# Changing a helical minibinder against a glycine cleavage system H protein

The starting design is a 78-residue minibinder whose two helices lie against a probable glycine cleavage system H protein from a Thermoproteota archaeon. The structures are computed, and every effect on binding comes from a calculated interface score rather than an experiment.

Target sequence: MTSAEEFEVPEGLYYSKGNMYARLEGDVVVIGLTDYGQYLAKKIVFVELPFVGDEVSKDEPIGTIESGKWSGPIESPISGKVVEVNGRLEDEPGLLNEDPYGEGWIAKIKPSNLEKELKELMNRERYIEFIKEDLKKRGL

Starting binder sequence: DEEEEEEEEEELLIFMMLRLVFRFMRAFKRFAESAEEIAENGGNSEEVEELMEEFEKNFERFMRQFERYRERLRERRQ

In silico complex, binder last:
Amino acid sequence: MTSAEEFEVPEGLYYSKGNMYARLEGDVVVIGLTDYGQYLAKKIVFVELPFVGDEVSKDEPIGTIESGKWSGPIESPISGKVVEVNGRLEDEPGLLNEDPYGEGWIAKIKPSNLEKELKELMNRERYIEFIKEDLKKRGL
Amino acid sequence: DEEEEEEEEEELLIFMMLRLVFRFMRAFKRFAESAEEIAENGGNSEEVEELMEEFEKNFERFMRQFERYRERLRERRQ
């Protein structure tokens, strides 16, 4: 039986139901996959990244993560403009598994609706409760 | 059954390739509109360089990602 306590959930981040985090860094938001998200994805072998300049909407797919036979969307936790993408993931997709909160960052977004959207995201405590319920729904 | 599951996986891969093409087409449209605006209204060399660098990065990314989908499609058909 997998427990929510087995997953790292750093303080100071905002979390989405799509298992993405948002880290505020100056006037941009760095987004990536959570530790729980990479666990569900298994060994990631390919990442379809967004393009620089893309306008993205909160919770809409902006790319794809693939492992073995599984494929799942990258859903941005924040609306805005993609200003930078982590090109290392094209050659080292395993960074998403090994260091999701560090070198495994996916994109940097200049937000277009930050104040409102942060209120819609979960803090650490809410995300941990979300993980507990999601594990039950998946029978994990 | 296994045959139906393999067909569904191939169809998903083709859909993902088409979606990637559409996403790149939108990025290319943004590039083309910016280039036209610069040609009509003038822009400094820094603006042109930044526009070209963004396009080149996006184009290379598109080509790499498209080729990876093509290789996966080829492998499944074998």

The binder's L20, F24 and A27 in helix 1 and N58 and F62 in helix 2 gather around the target's F51. Binder arginines pair with the target's acidic E48, D54, E66, E90 and D91, while the binder's Q65, R68 and Y69 rest on target F46. Each trial makes one change to the incumbent, the best design so far.

## Trial 1: A to L at position 27

What does a larger hydrophobic side chain do in helix 1?

Prediction: The binder is predicted to bind more weakly. Leucine touches target F51, as alanine does, and finds no new partner. Binder R23 gains a salt bridge to target D54, but binder R68 loses its bonds to target E90 and D91. The extra bulk may shift how the helices sit.

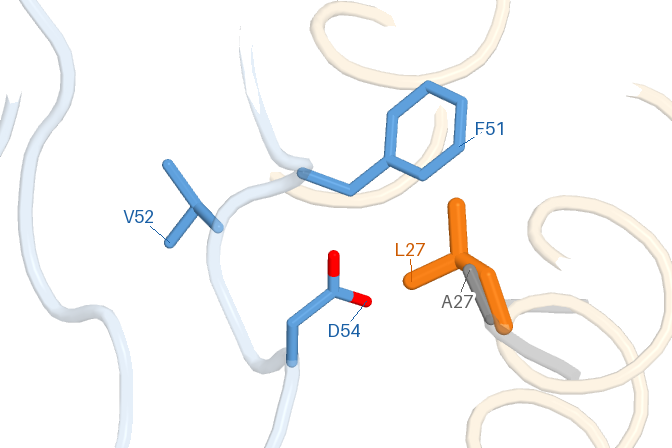
A to L at position 27 near target F51, V52 and D54, with the old side chain gray, the new one orange and target residues blue. These views use one predicted model apiece and draw its polar contacts as dashes; only those that persist from model to model count as bonds in the text.

## Trial 2: R to M at position 68

How does an uncharged, flexible side chain fare here in helix 2?

Prediction: Computed binding is about the same, so the incumbent stays. Methionine keeps arginine's contact with target F46 but gives up the hydrogen bond to the target's E90 backbone and the salt bridge to its D91. Those bonds appear dispensable, perhaps because binder R64 also engages both residues.

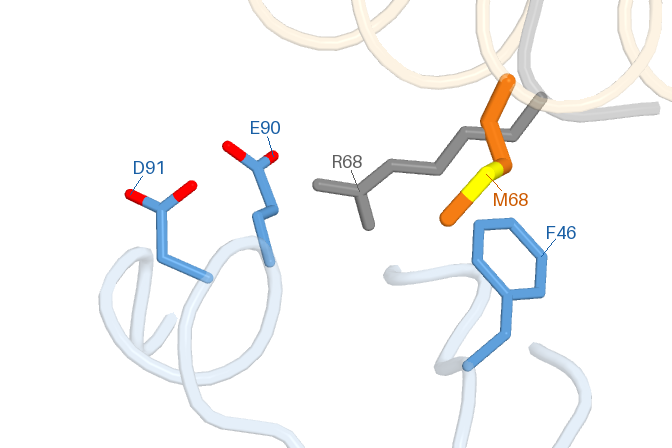
R to M at position 68, with target F46, E90 and D91.

## Trial 3: Q to D at position 65

What follows when a helix 2 amide becomes a shorter acid?

Prediction: Predicted affinity hardly moves, and the change is not kept. Aspartate still lies against target F46 and E48 but lacks glutamine's hydrogen bond to the target's L49 backbone. Gains and losses elsewhere may balance out.

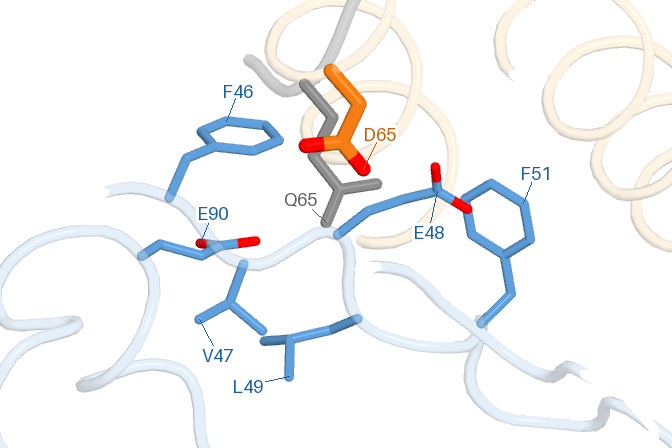
Q to D at position 65, with target F46, E48 and L49.

## Trial 4: R to N at position 61

How does a short, neutral side chain compare with this helix 2 arginine?

Prediction: Predicted binding is weaker. Arginine spans target F51 and V85 and forms a salt bridge with target E90. Asparagine keeps F51 and hydrogen-bonds to the target's P50 backbone, but reaches neither V85 nor E90. Length and positive charge both plausibly matter.

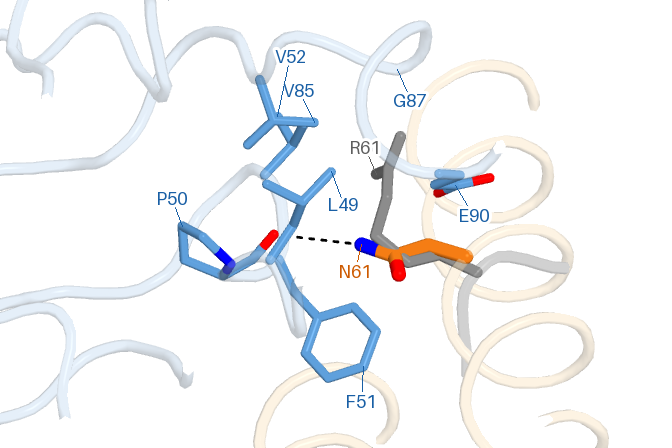
R to N at position 61, with target P50, F51, V85 and E90.

## Trial 5: R to P at position 23

What does proline do at this point in helix 1?

Prediction: Computed binding goes down sharply. Contact with target F51 survives, but arginine's salt bridge to target E48 and hydrogen bonds to the target's L49 and I62 backbone disappear. Binder M16 and L20 lose contacts too. Proline cannot donate a helical backbone hydrogen bond, so distortion of the helix is a likely cause.

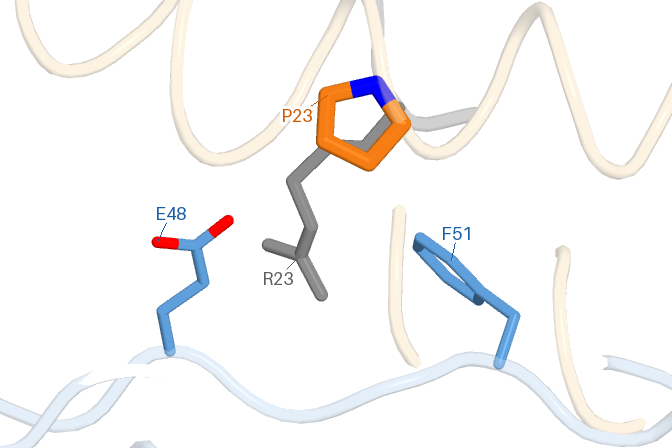
R to P at position 23, with target E48 and F51 and the old binder laid onto the new pose.

## Trial 6: E to K at position 54

What is the effect of reversing this charge in helix 2?

Prediction: The variant is far inferior by the score. Glutamate rests against target V52, which lysine only grazes, and binder R30 loses its hydrogen bond to that residue's backbone. Although the target surface is acidic, another positive charge may disturb the binder's own arginines.

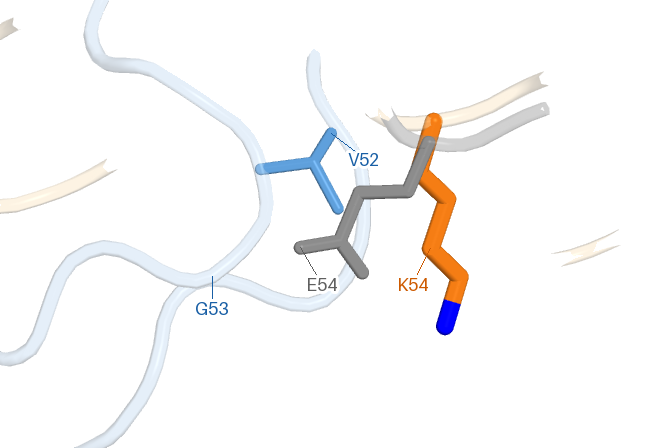
E to K at position 54, with target V52 and G53.

## Trial 7: R to I at position 68

How does a branched hydrophobic side chain fare here?

Prediction: Predicted affinity decreases. Isoleucine touches target F46 and E90 without arginine's polar bonds, and binder R30 loses its hydrogen bond to target V52. Methionine also lacks arginine's bonds at no clear cost, so isoleucine's stiffer, branched shape is the likelier problem.

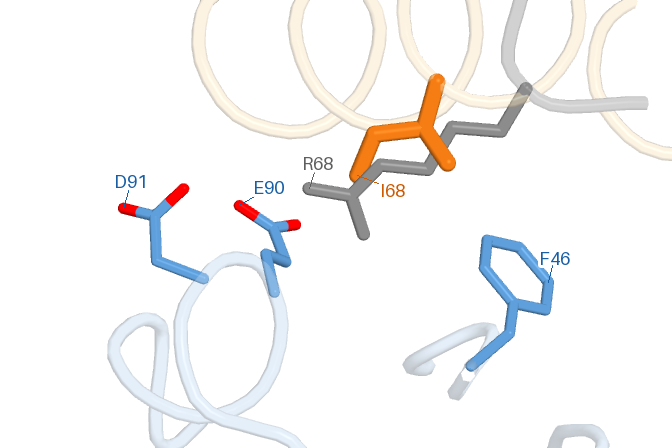
R to I at position 68, with target F46, E90 and D91.

## Trial 8: K to E at position 57

What happens when a helix 2 lysine at the interface's edge becomes acidic?

Prediction: The binder is predicted to bind more tightly, and this variant becomes the incumbent. Lysine has no lasting target contact, and glutamate merely brushes target V52 and V85. Binder R61 gains contact with target L49, while binder R68 loses its bonds to target E90 and D91. These contacts do not readily explain the gain. Glutamate may steady R61, one helical turn away.

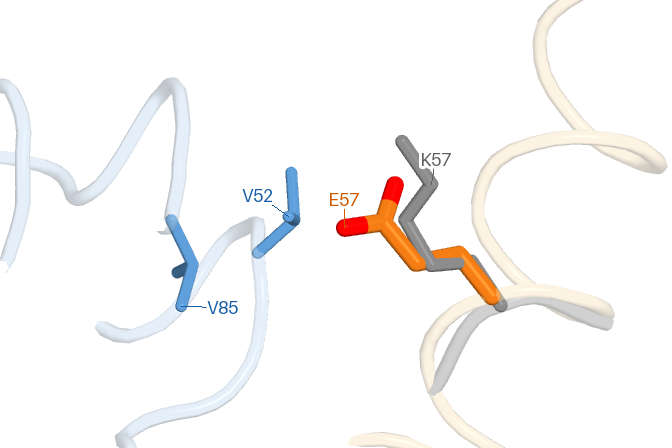
K to E at position 57, with target V52 and V85.

## Trial 9: M to L at position 16

Does branching matter at this helix 1 position?

Prediction: The two designs are about level by the score, so methionine stays. It touches target T64 and E66, whereas leucine reaches only T64. Binder E9 picks up contact with target K69, which may offset the loss.

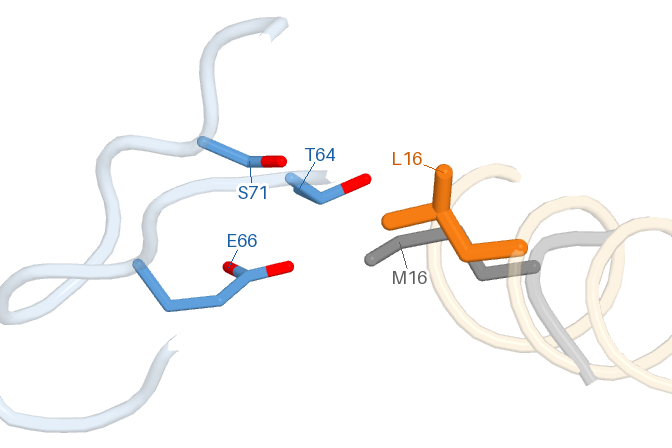
M to L at position 16, with target T64, E66 and S71.

## Trial 10: R to H at position 68

What does a polar aromatic ring do here?

Prediction: Computed binding goes up, and histidine joins E57 in the incumbent. In the E57 design, R68 touches only target F46. Histidine keeps that contact and also lies against target E66, forming a hydrogen bond with it. Neither methionine nor isoleucine makes this bond, so it may explain the gain, though both are tested before E57 is present.

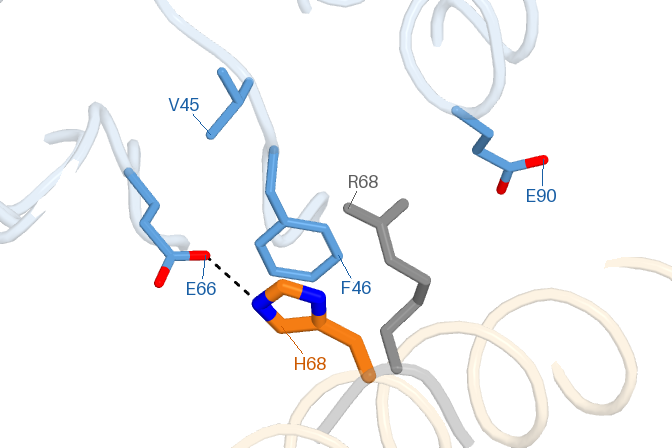
R to H at position 68, with target F46, E66 and E90.

## Trial 11: R to N at position 23

How does a small amide compare with this helix 1 arginine?

Prediction: Predicted binding is essentially unchanged, and arginine stays. Asparagine touches target F51 but loses the salt bridge to target E48 and the hydrogen bond to the target's I62 backbone. This suggests that proline's large penalty comes mainly from its effect on the helix, rather than from the missing bonds.

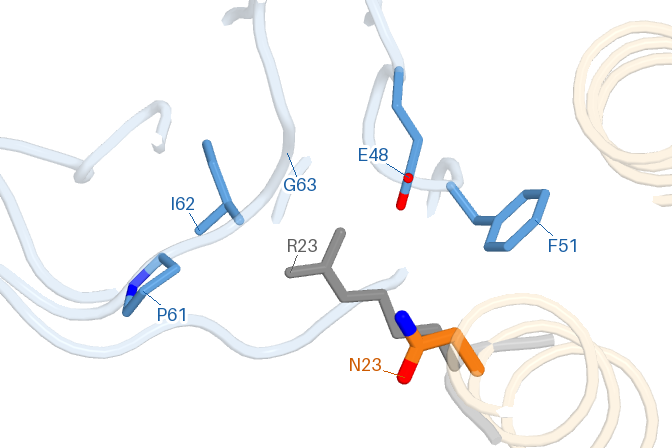
R to N at position 23, with target E48, F51 and I62.

## Trial 12: E to P at position 57

What does proline do at this edge position in helix 2?

Prediction: The variant is inferior by the score. Glutamate's light contact with target V52 and V85 vanishes, and binder E54 and N58 no longer pack against V52. Proline probably disturbs this stretch of helix, besides removing any help from the negative charge.

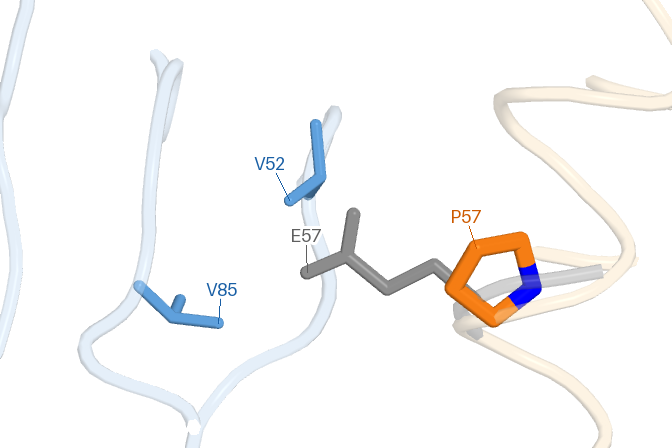
E to P at position 57, with target V52 and V85.

## Trial 13: E to A at position 11

What comes of removing a charge early in helix 1?

Prediction: Computed binding holds steady, and the incumbent stands. Neither glutamate nor alanine has a lasting contact with the target.

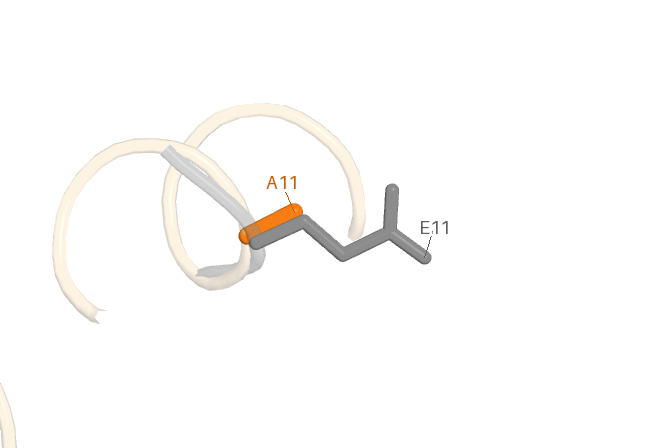
E to A at position 11, with no target residue close enough to draw.

## Trial 14: R to H at position 61

How does histidine compare with arginine here?

Prediction: The binder is predicted to bind more weakly. Histidine keeps target F51 and V85 but loses target L49, and a hydrogen bond replaces the salt bridge to target E90. Asparagine also lacks that bridge, which points to a need for a long, positive side chain.

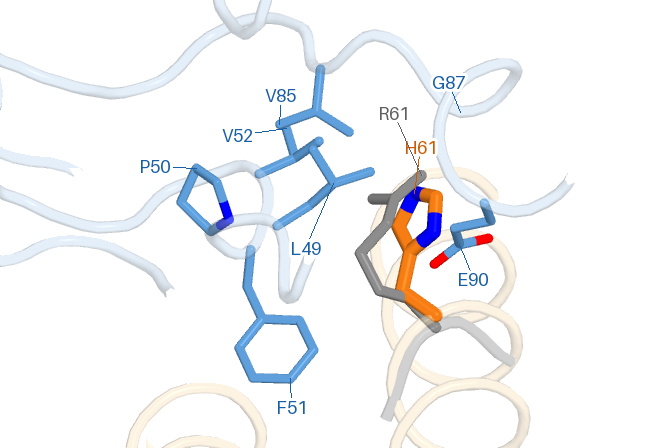
R to H at position 61, with target L49, F51, V85 and E90.

## Trial 15: F to L at position 59

What happens when this helix 2 aromatic becomes aliphatic?

Prediction: Predicted affinity is much the same, so phenylalanine stays. Neither side chain engages the target, and leucine preserves the position's hydrophobic character.

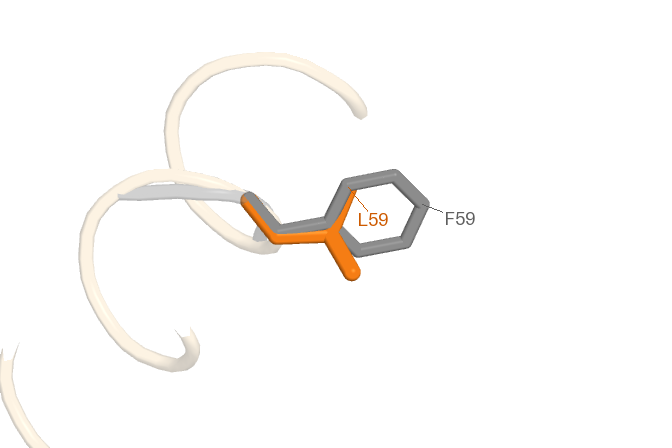
F to L at position 59, with no target residue near enough to show.

## Trial 16: L to N at position 51

What does a polar side chain do here in helix 2?

Prediction: The variant roughly ties with the incumbent by the score and is not kept. Neither residue holds a contact with the target. The result says little about the binder's own stability.

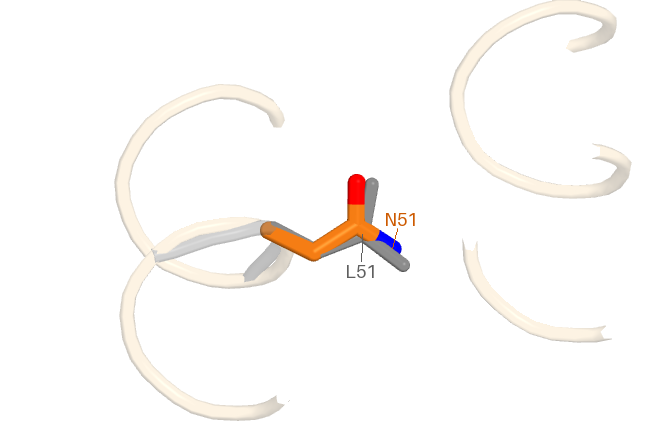
L to N at position 51, with no target residue within drawing range.

## Trial 17: D to S at position 1

Does the charge on the binder's first residue matter?

Prediction: Computed binding shows no clear change, and aspartate stays. This residue sits in a loop and makes no steady target contact in either form.

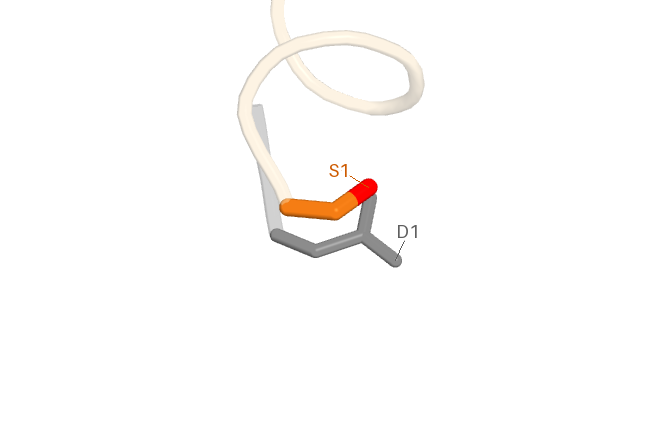
D to S at position 1, with no target residue close enough to draw.

## Trial 18: M to A at position 52

What comes of shortening this helix 2 side chain?

Prediction: Predicted binding is about equal, so methionine stays. Like alanine, it has no persistent partner on the target, so the shortening costs no interface contact.

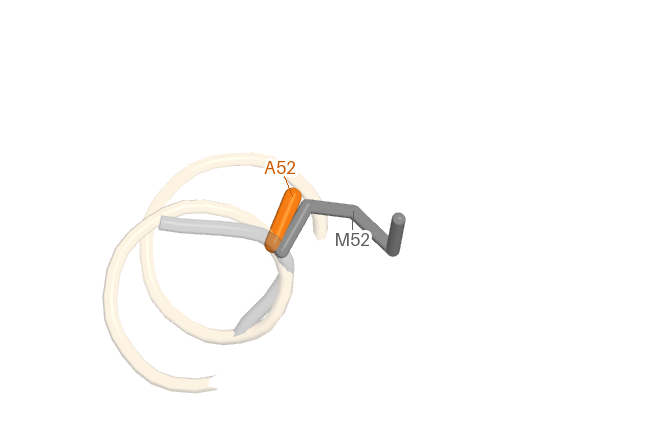
M to A at position 52, with no target residue near enough to show.

## The resulting design

The best design carries K to E at position 57 and R to H at position 68. It is predicted to bind more tightly than the starting design, with a confidently modelled interface.

Final binder sequence: DEEEEEEEEEELLIFMMLRLVFRFMRAFKRFAESAEEIAENGGNSEEVEELMEEFEENFERFMRQFEHYRERLRERRQ

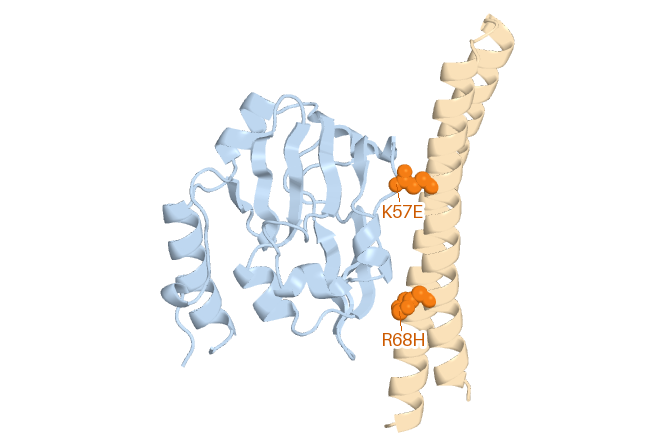
The whole final complex, with the target pale blue, the binder pale orange and the side chains that differ from the start as orange spheres.

## What this target wants from a binder

The modelled interface centres on target F51, surrounded by binder L20, F24, A27, N58, R61 and F62. Binder R30, E54 and N58 hold the neighbouring target V52, and binder R64 and R72 pair with acidic residues. Several of these positions go untested, so their roles rest on the structure alone.

The predictions favor small alanine over leucine at binder position 27, a long, positive arginine at 61 to reach target E90, and histidine at 68 to touch target F46 and hydrogen-bond to target E66. They favor glutamate over lysine at 54 and 57, despite the target's acidic surface. They tolerate the other changes tried at 16 and 65, asparagine at 23, and the changes at positions without target contact.

The predictions favor avoiding proline at helical positions 23 and 57, isoleucine at 68, shorter side chains at 61, and extra positive charge beside target V52.